Q: The target is a pyrin domain-containing protein from Tetraodontiformes, possibly just one domain of it: MTEQISKLLKDFLDELDDTMLREFKWYLGQHKERGSRPIQRSQLENTSRTETVDKLVQAYGAEGAVVTTVDVLYRMRLNDLATQLQNLRSTSA

The starting nanobody, numbered sequentially along its chain, is: QVQLQESGGGSVQAGGSLRLSCVASGSIDKIIAEDWYRQAPGKQRELVAGINLFGRTRYGDFVKGRFTISRDNAKNTVYLQMDSLKPEDTAVYYCAATKFLRILLTRTYWGHGTQVTVSS

Modelled complex:
Amino acid sequence: MTEQISKLLKDFLDELDDTMLREFKWYLGQHKERGSRPIQRSQLENTSRTETVDKLVQAYGAEGAVVTTVDVLYRMRLNDLATQLQNLRSTSA
Amino acid sequence: QVQLQESGGGSVQAGGSLRLSCVASGSIDKIIAEDWYRQAPGKQRELVAGINLFGRTRYGDFVKGRFTISRDNAKNTVYLQMDSLKPEDTAVYYCAATKFLRILLTRTYWGHGTQVTVSS
Repeated sequence: MTEQISKLLKDFLDELDDTMLREFKWYLGQHKERGSRPIQRSQLENTSRTETVDKLVQAYGAEGAVVTTVDVLYRMRLNDLATQLQNLRSTSA
Repeated sequence: QVQLQESGGGSVQAGGSLRLSCVASGSIDKIIAEDWYRQAPGKQRELVAGINLFGRTRYGDFVKGRFTISRDNAKNTVYLQMDSLKPEDTAVYYCAATKFLRILLTRTYWGHGTQVTVSS
């Protein structure tokens, strides 16, 4: 499960060009959970897409990484990507 | 690219139990959902149970708590535990897996099917 989720998230980050990936990391380093920030912006500096996914999963767990990625994609106004990823979480059509 | 093989079907008396297995092989990374369907002669294929990559499950209304889907990721195997079987459960049971190929593209792969026969 964790490996499959990492590969899925990597595919979504591959849709981001370098400028968008930098914006993604900015929002990710700003993201709060229970009043704290599990990932600091300095931890994301110069990270690859794969390294960024690893940080996400380490900080939030497998499902939490998906939820967080959906939130960040919405903040970037990448609504089509965010909705696609959210729909893959759902079991019911 | 994904091969699914069902096993565990057979004949059982009403009230009995069976456990179906579905083993996935091939390019099985990025499977996002696995389902069991059934089809009786002259009827349309219907959902029995499903499980997604987060472990969330769903069941057809007729199941009424009698069946349980589960997954063993280490074995790439999905199970359907069928308890309190009834003659109306007689059907060919199919495993299906939905794979994420790329953004905006998924594909569903189907197994060969395994016969379940419940006699009164």

A: Every structure and every effect on binding described here is computed, not measured.

Q: What does the first step, Ile32→Pro in the binder's CDR1, do?

A: Computed binding goes down. Ile32 only grazes the target's Leu88, yet with proline the complex cannot be modelled with confidence. So light a contact hardly explains that; proline's rigid ring may distort the loop. The starting design remains the template, the best so far and the base for the next swap.

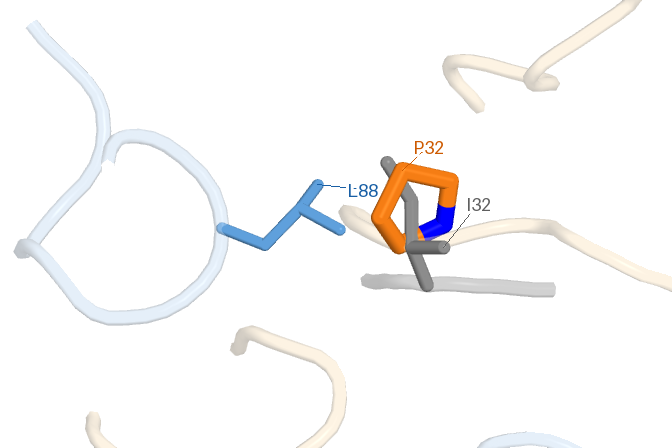
Ile32→Pro beside the target's Leu88, with the old side chain gray, the new one orange and target residues blue. Throughout, dashed lines are the polar contacts of just the one model drawn; some don't hold up in repeat predictions, and the text doesn't count them.

Q: And Ala33→Ser, next door?

A: It is predicted to be harmless, with no gain either. Neither side chain makes a lasting contact with the target, so the added hydroxyl has no evident partner there. The template keeps alanine.

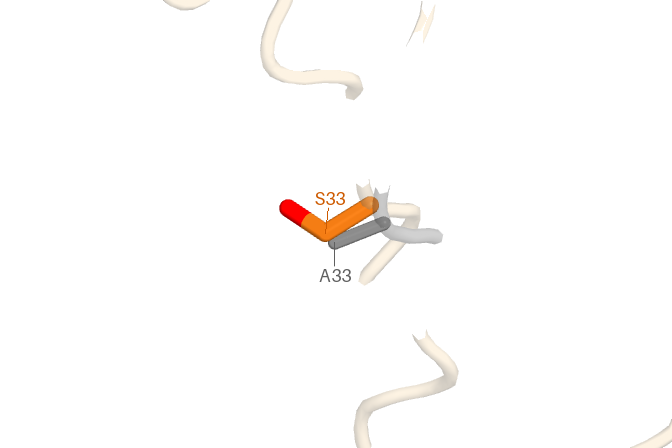
Ala33→Ser, with no target residue near enough to draw.

Q: What about Leu104→Phe in CDR3?

A: That comes out ahead in the prediction. Leucine rests against the target's Gln84 and makes a backbone hydrogen bond with it. Phenylalanine lacks that bond but lies across both Asp80 and Gln84, so the broader ring probably covers more of this helix. An unfavorable approach between the binder's Arg56 and the target's Arg89 also disappears. Phe104 joins the template.

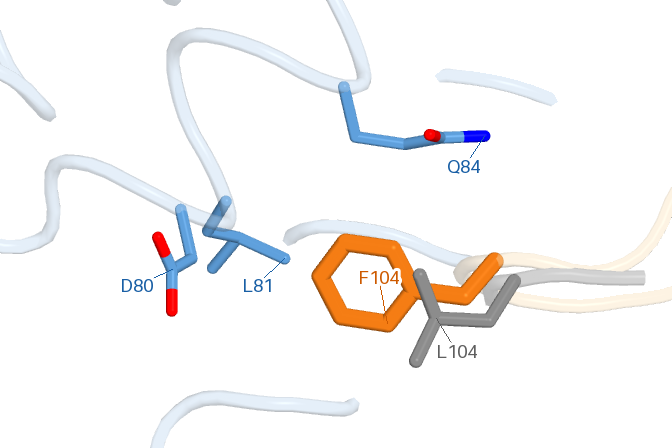
Leu104→Phe with the target's Asp80, Leu81 and Gln84.

Q: How does Phe54→His in CDR2 fare?

A: Computed binding falls sharply. Phe54 nestles among the target's Ile5, Glu63, Val66 and Arg89, and with histidine no reliable placement emerges. Isoleucine, valine and the carbon stems of the charged residues offer a greasy surface, which presumably suits a smaller, polar ring poorly. Phe54 stays.

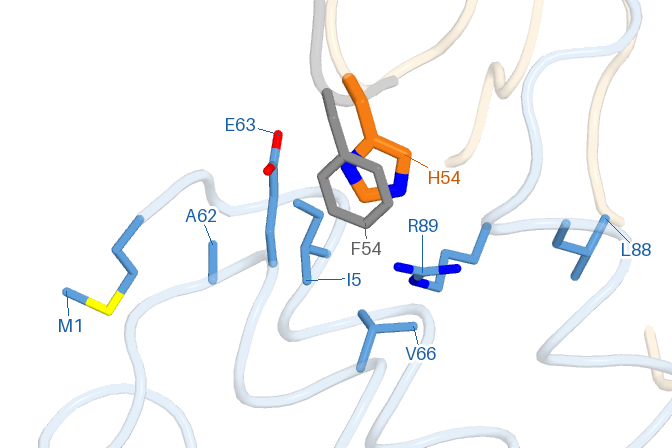
Phe54→His among target residues including Ile5, Glu63, Val66 and Arg89.

Q: What happens with Ile32→Ala?

A: It is predicted to be harmful. In the current template, Ile32 leans on the target's Leu88 and Thr91, whereas alanine scarcely reaches Leu88. The binder's Asp35 also loses hydrogen bonds to Ser92 and Ala93 in the target's tail, though some contacts form elsewhere. A methyl group seems too small to replace isoleucine, and the swap is dropped.

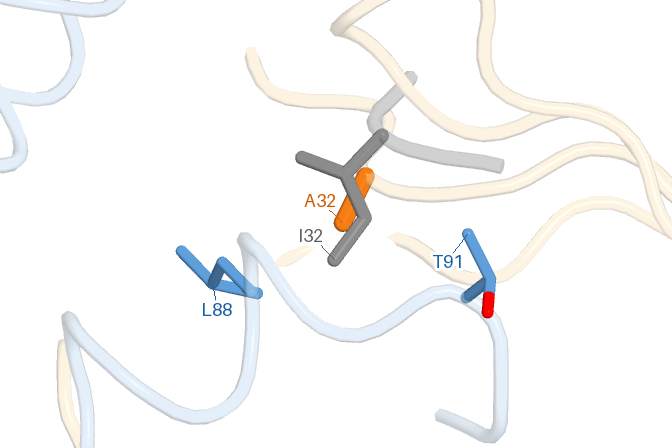
Ile32→Ala with the target's Leu88 and Thr91.

Q: And Ile32→Gln?

A: This comes out behind in the prediction. Glutamine reaches the target's Leu88 but not Thr91, and the binder's Asp35 again lets go of the tail, despite new contacts elsewhere. With proline and alanine also behind, the position appears to favor isoleucine's branched, nonpolar bulk, which the template retains.

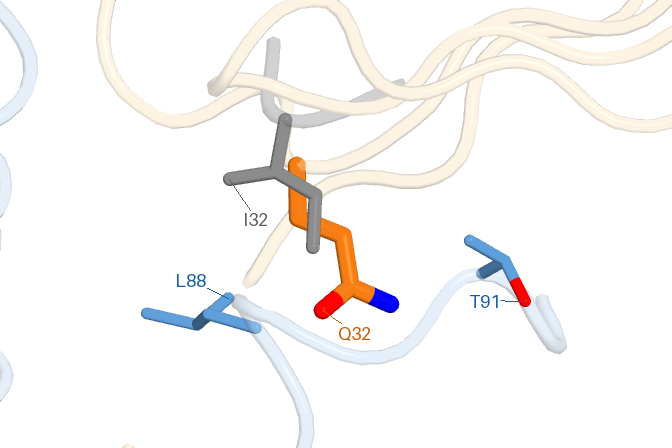
Ile32→Gln with the target's Leu88 and Thr91.

Q: What does Leu53→Pro in CDR2 bring?

A: A large drop in computed binding. Leu53 makes a hydrophobic contact with the target's Ile5, while the proline version yields no trustworthy complex. Proline shortens the side chain and restricts the backbone, which could also displace the neighboring Phe54. Leucine is kept.

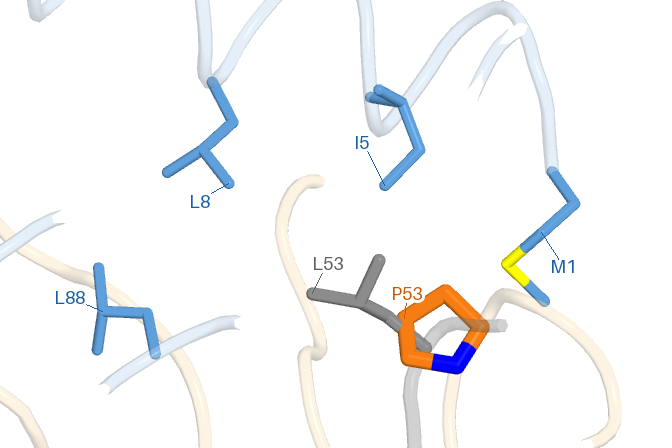
Leu53→Pro with the target's Met1, Ile5, Leu8 and Leu88.

Q: The next step is Asp29→Thr in CDR1. What changes?

A: Computed binding holds about level. Both residues just brush the target's Gln4 and Lys7, so in this template the negative charge seems to contribute little. Asp29 remains.

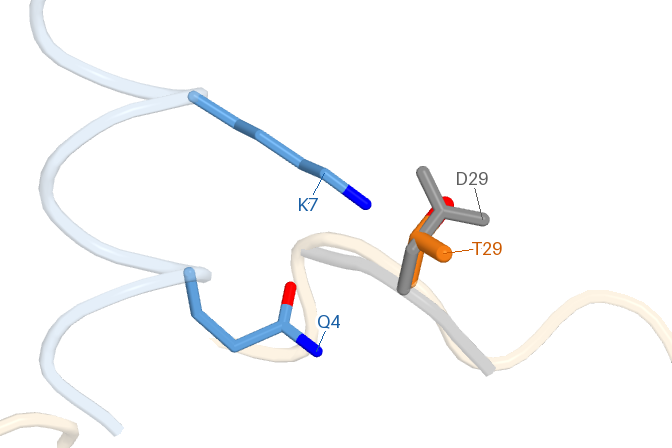
Asp29→Thr near the target's Gln4 and Lys7.

Q: What about Phe104→Asn?

A: It is predicted to be helpful. The ring's contact with the target's Asp80 and Gln84 gives way to hydrogen bonds with Gln84, through both backbone and side chain, a natural pairing for two amides. The binder's Lys30 and Ile32 also settle against the target's Leu8. These gains apparently outweigh Asp35 losing the tail and the binder's Arg56 nearing Arg89 again. Asn104 enters the template.

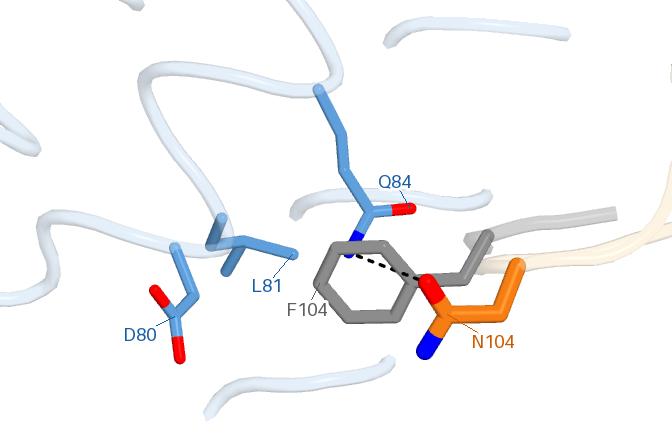
Phe104→Asn with the target's Asp80, Leu81 and Gln84.

Q: And Thr106→Ala, further along CDR3?

A: Computed binding goes down. Neither residue touches the target consistently, so direct contacts do not explain it. The binder's Lys30 and Ile32 come away from the target's Leu8, suggesting that threonine may help position the loops. Thr106 stays.

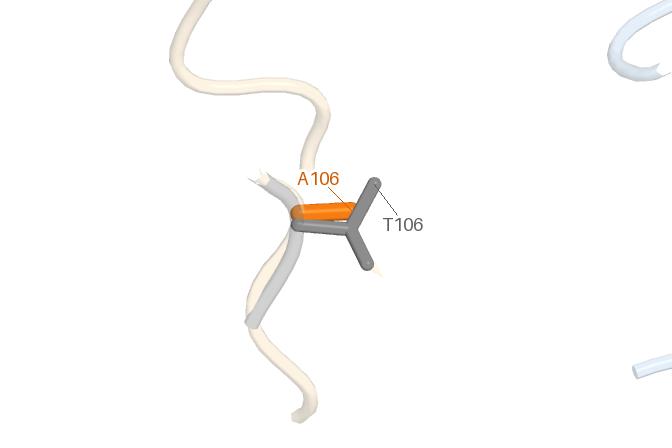
Thr106→Ala, with no target residue within drawing range.

Q: How does Phe54→Tyr compare?

A: It comes out far behind in the prediction. Tyrosine meets the same target residues, Ile5, Glu63, Val66 and Arg89. However, the binder's Asn52 loses its hydrogen bond to the Arg89 backbone, and Lys30 and Ile32 slip off Leu8. The hydroxyl may be hard to accommodate and nudge the binder aside. Taken with histidine, this suggests the site wants a wholly nonpolar ring, and phenylalanine remains.

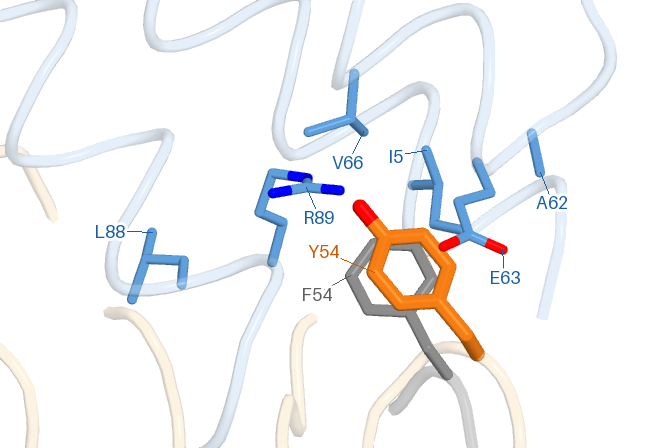
Phe54→Tyr among target residues including Ile5, Glu63, Val66 and Arg89.

Q: What is the effect of Phe100→Leu in CDR3?

A: It is predicted to be harmful. Phe100 spans the target's Leu8, Asp11, Phe12 and Leu88, a mostly hydrophobic patch between helices. Leucine only skims Leu8 and Leu88, and the binder's Ile103 loses the target's Leu81. Being greasy seems insufficient without the ring's size and shape, so Phe100 is retained.

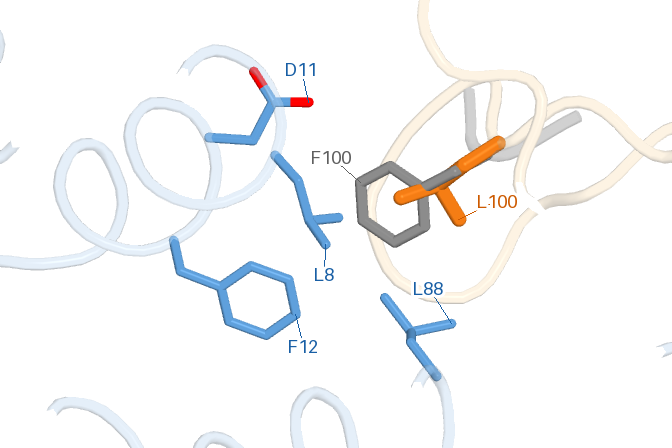
Phe100→Leu with the target's Leu8, Asp11, Phe12 and Leu88.

Q: And Ile103→Pro in the same loop?

A: Computed binding goes up. Proline keeps isoleucine's contacts with the target's Phe12, Glu15 and Leu81 and adds Asp11. Its compact ring probably fits closely here, and it may also stiffen the loop in a useful shape. Pro103 goes into the template.

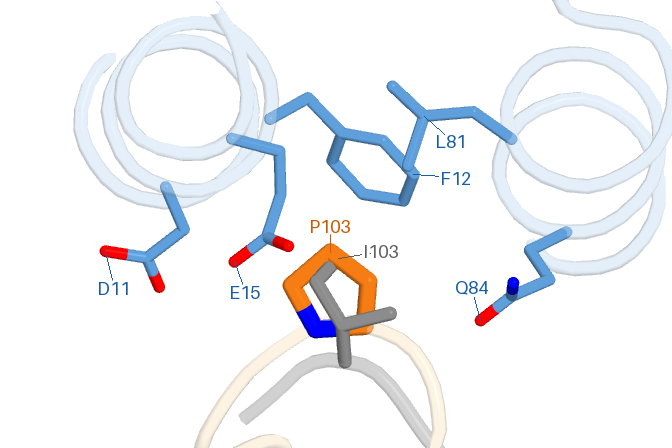
Ile103→Pro with the target's Asp11, Phe12, Glu15, Leu81 and Gln84.

Q: What does Asn104→Phe do on this template?

A: It comes out ahead in the prediction and is carried forward. Asparagine's side-chain hydrogen bond to the target's Gln84 goes, but the backbone bond survives, and the ring now lies against Asp80, Leu81 and Gln84. Beside Ile103, phenylalanine had neither that backbone bond nor the Leu81 contact. Pro103 plausibly presents it differently, which would explain why the preference reverses.

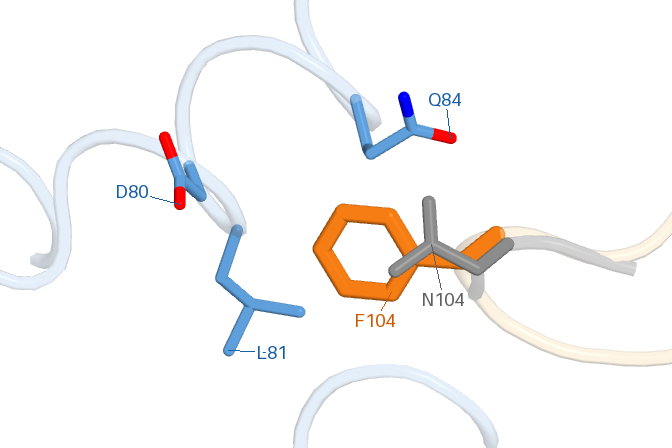
Asn104→Phe with the target's Asp80, Leu81 and Gln84.

Q: What about Asn52→Arg in CDR2?

A: It is predicted to be very harmful. Asn52 hydrogen-bonds to the backbone of the target's Arg89 and Ser90. With arginine, the binder docks differently, and the new side chain lies against the target's Asp11 in a salt bridge. Arginine is probably too long for the original spot, and the new ion pair does not compensate. Asn52 stays.

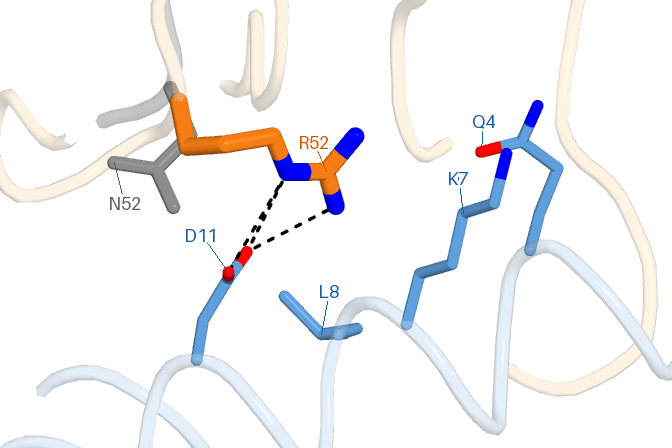
Asn52→Arg, with the old binder laid onto the new pose, near the target's Gln4, Lys7, Leu8 and Asp11.

Q: And Arg56→Asp, also in CDR2?

A: Computed binding goes down. Arg56 forms a salt bridge with the target's Glu63, while sitting near the similarly charged Arg89. Aspartate removes that repulsion but gives up the bridge, and makes only glancing contact with Arg89 and Ser92. The bridge seems worth more than the repulsion costs, and arginine is kept.

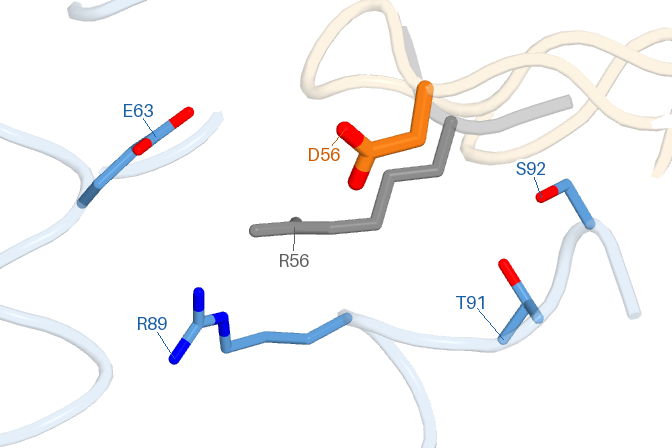
Arg56→Asp with the target's Glu63, Arg89, Thr91 and Ser92.

Q: How does Asp29→Ala turn out?

A: It comes out behind in the prediction. In this template, Asp29 hydrogen-bonds to the target's Gln4 and forms a salt bridge with Lys7. Alanine hardly touches either, and the binder's Arg58 loses contact with the target's Ala93. Threonine was tolerated when Asp29 made only faint contact, so the aspartate's value probably depends on the template. It stays.

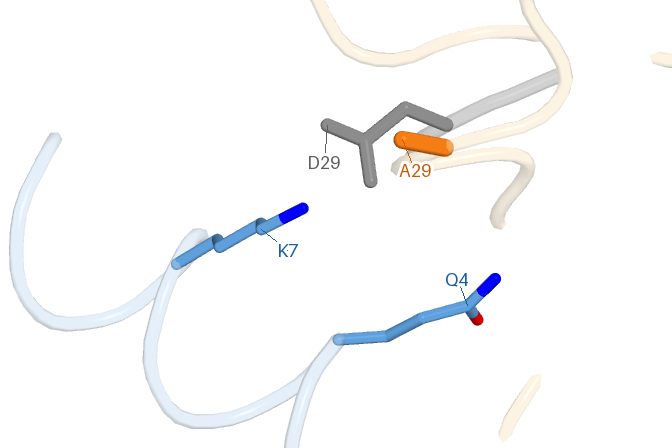
Asp29→Ala near the target's Gln4 and Lys7.

Q: Which design is best overall?

A: The one carrying Ile103→Pro + Leu104→Phe. It comes out far ahead of the start in the prediction, with a confidently modelled interface: QVQLQESGGGSVQAGGSLRLSCVASGSIDKIIAEDWYRQAPGKQRELVAGINLFGRTRYGDFVKGRFTISRDNAKNTVYLQMDSLKPEDTAVYYCAATKFLRPFLTRTYWGHGTQVTVSS

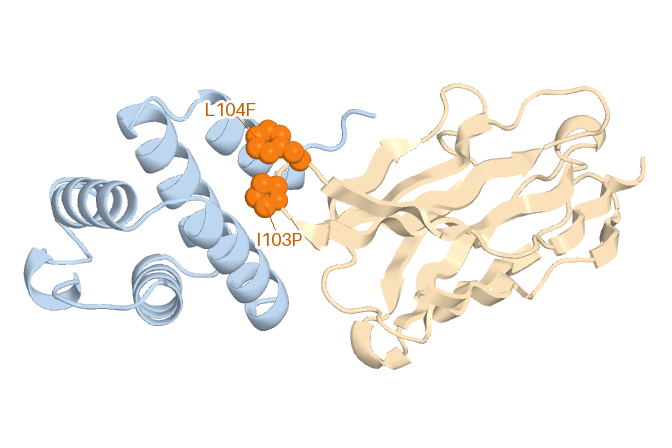
The whole final complex, target pale blue and binder pale orange, with side chains that differ from the start as orange spheres.

Q: What does this target want from a binder?

A: The predictions favor nonpolar side chains fitted to its helices. The binder's Phe54 sits by the target's Ile5, Val66 and Leu88, with Leu53 alongside on Ile5. Phe100 covers Leu8, Phe12 and Leu88, and Ile32 supplies branched bulk at Leu8. In CDR3, compact Pro103 against Phe12 and Leu81 pairs well with Phe104 over Asp80, Leu81 and Gln84, although asparagine is preferred at 104 when isoleucine precedes it.

Around these, the predictions favor complementary polar groups: the binder's short Asn52 for the backbone of the target's Arg89 and Ser90, positive Arg56 for Glu63, and negative Asp29 for Lys7. The binder's Lys30 also pairs with Asp11, though no swap tests it.

They disfavor polar rings at binder position 54, leucine at 100, arginine at 52, charge reversal at 56, proline at 32 or 53, glutamine at 32, and trimming 29, 32 or even the noncontacting Thr106 to alanine.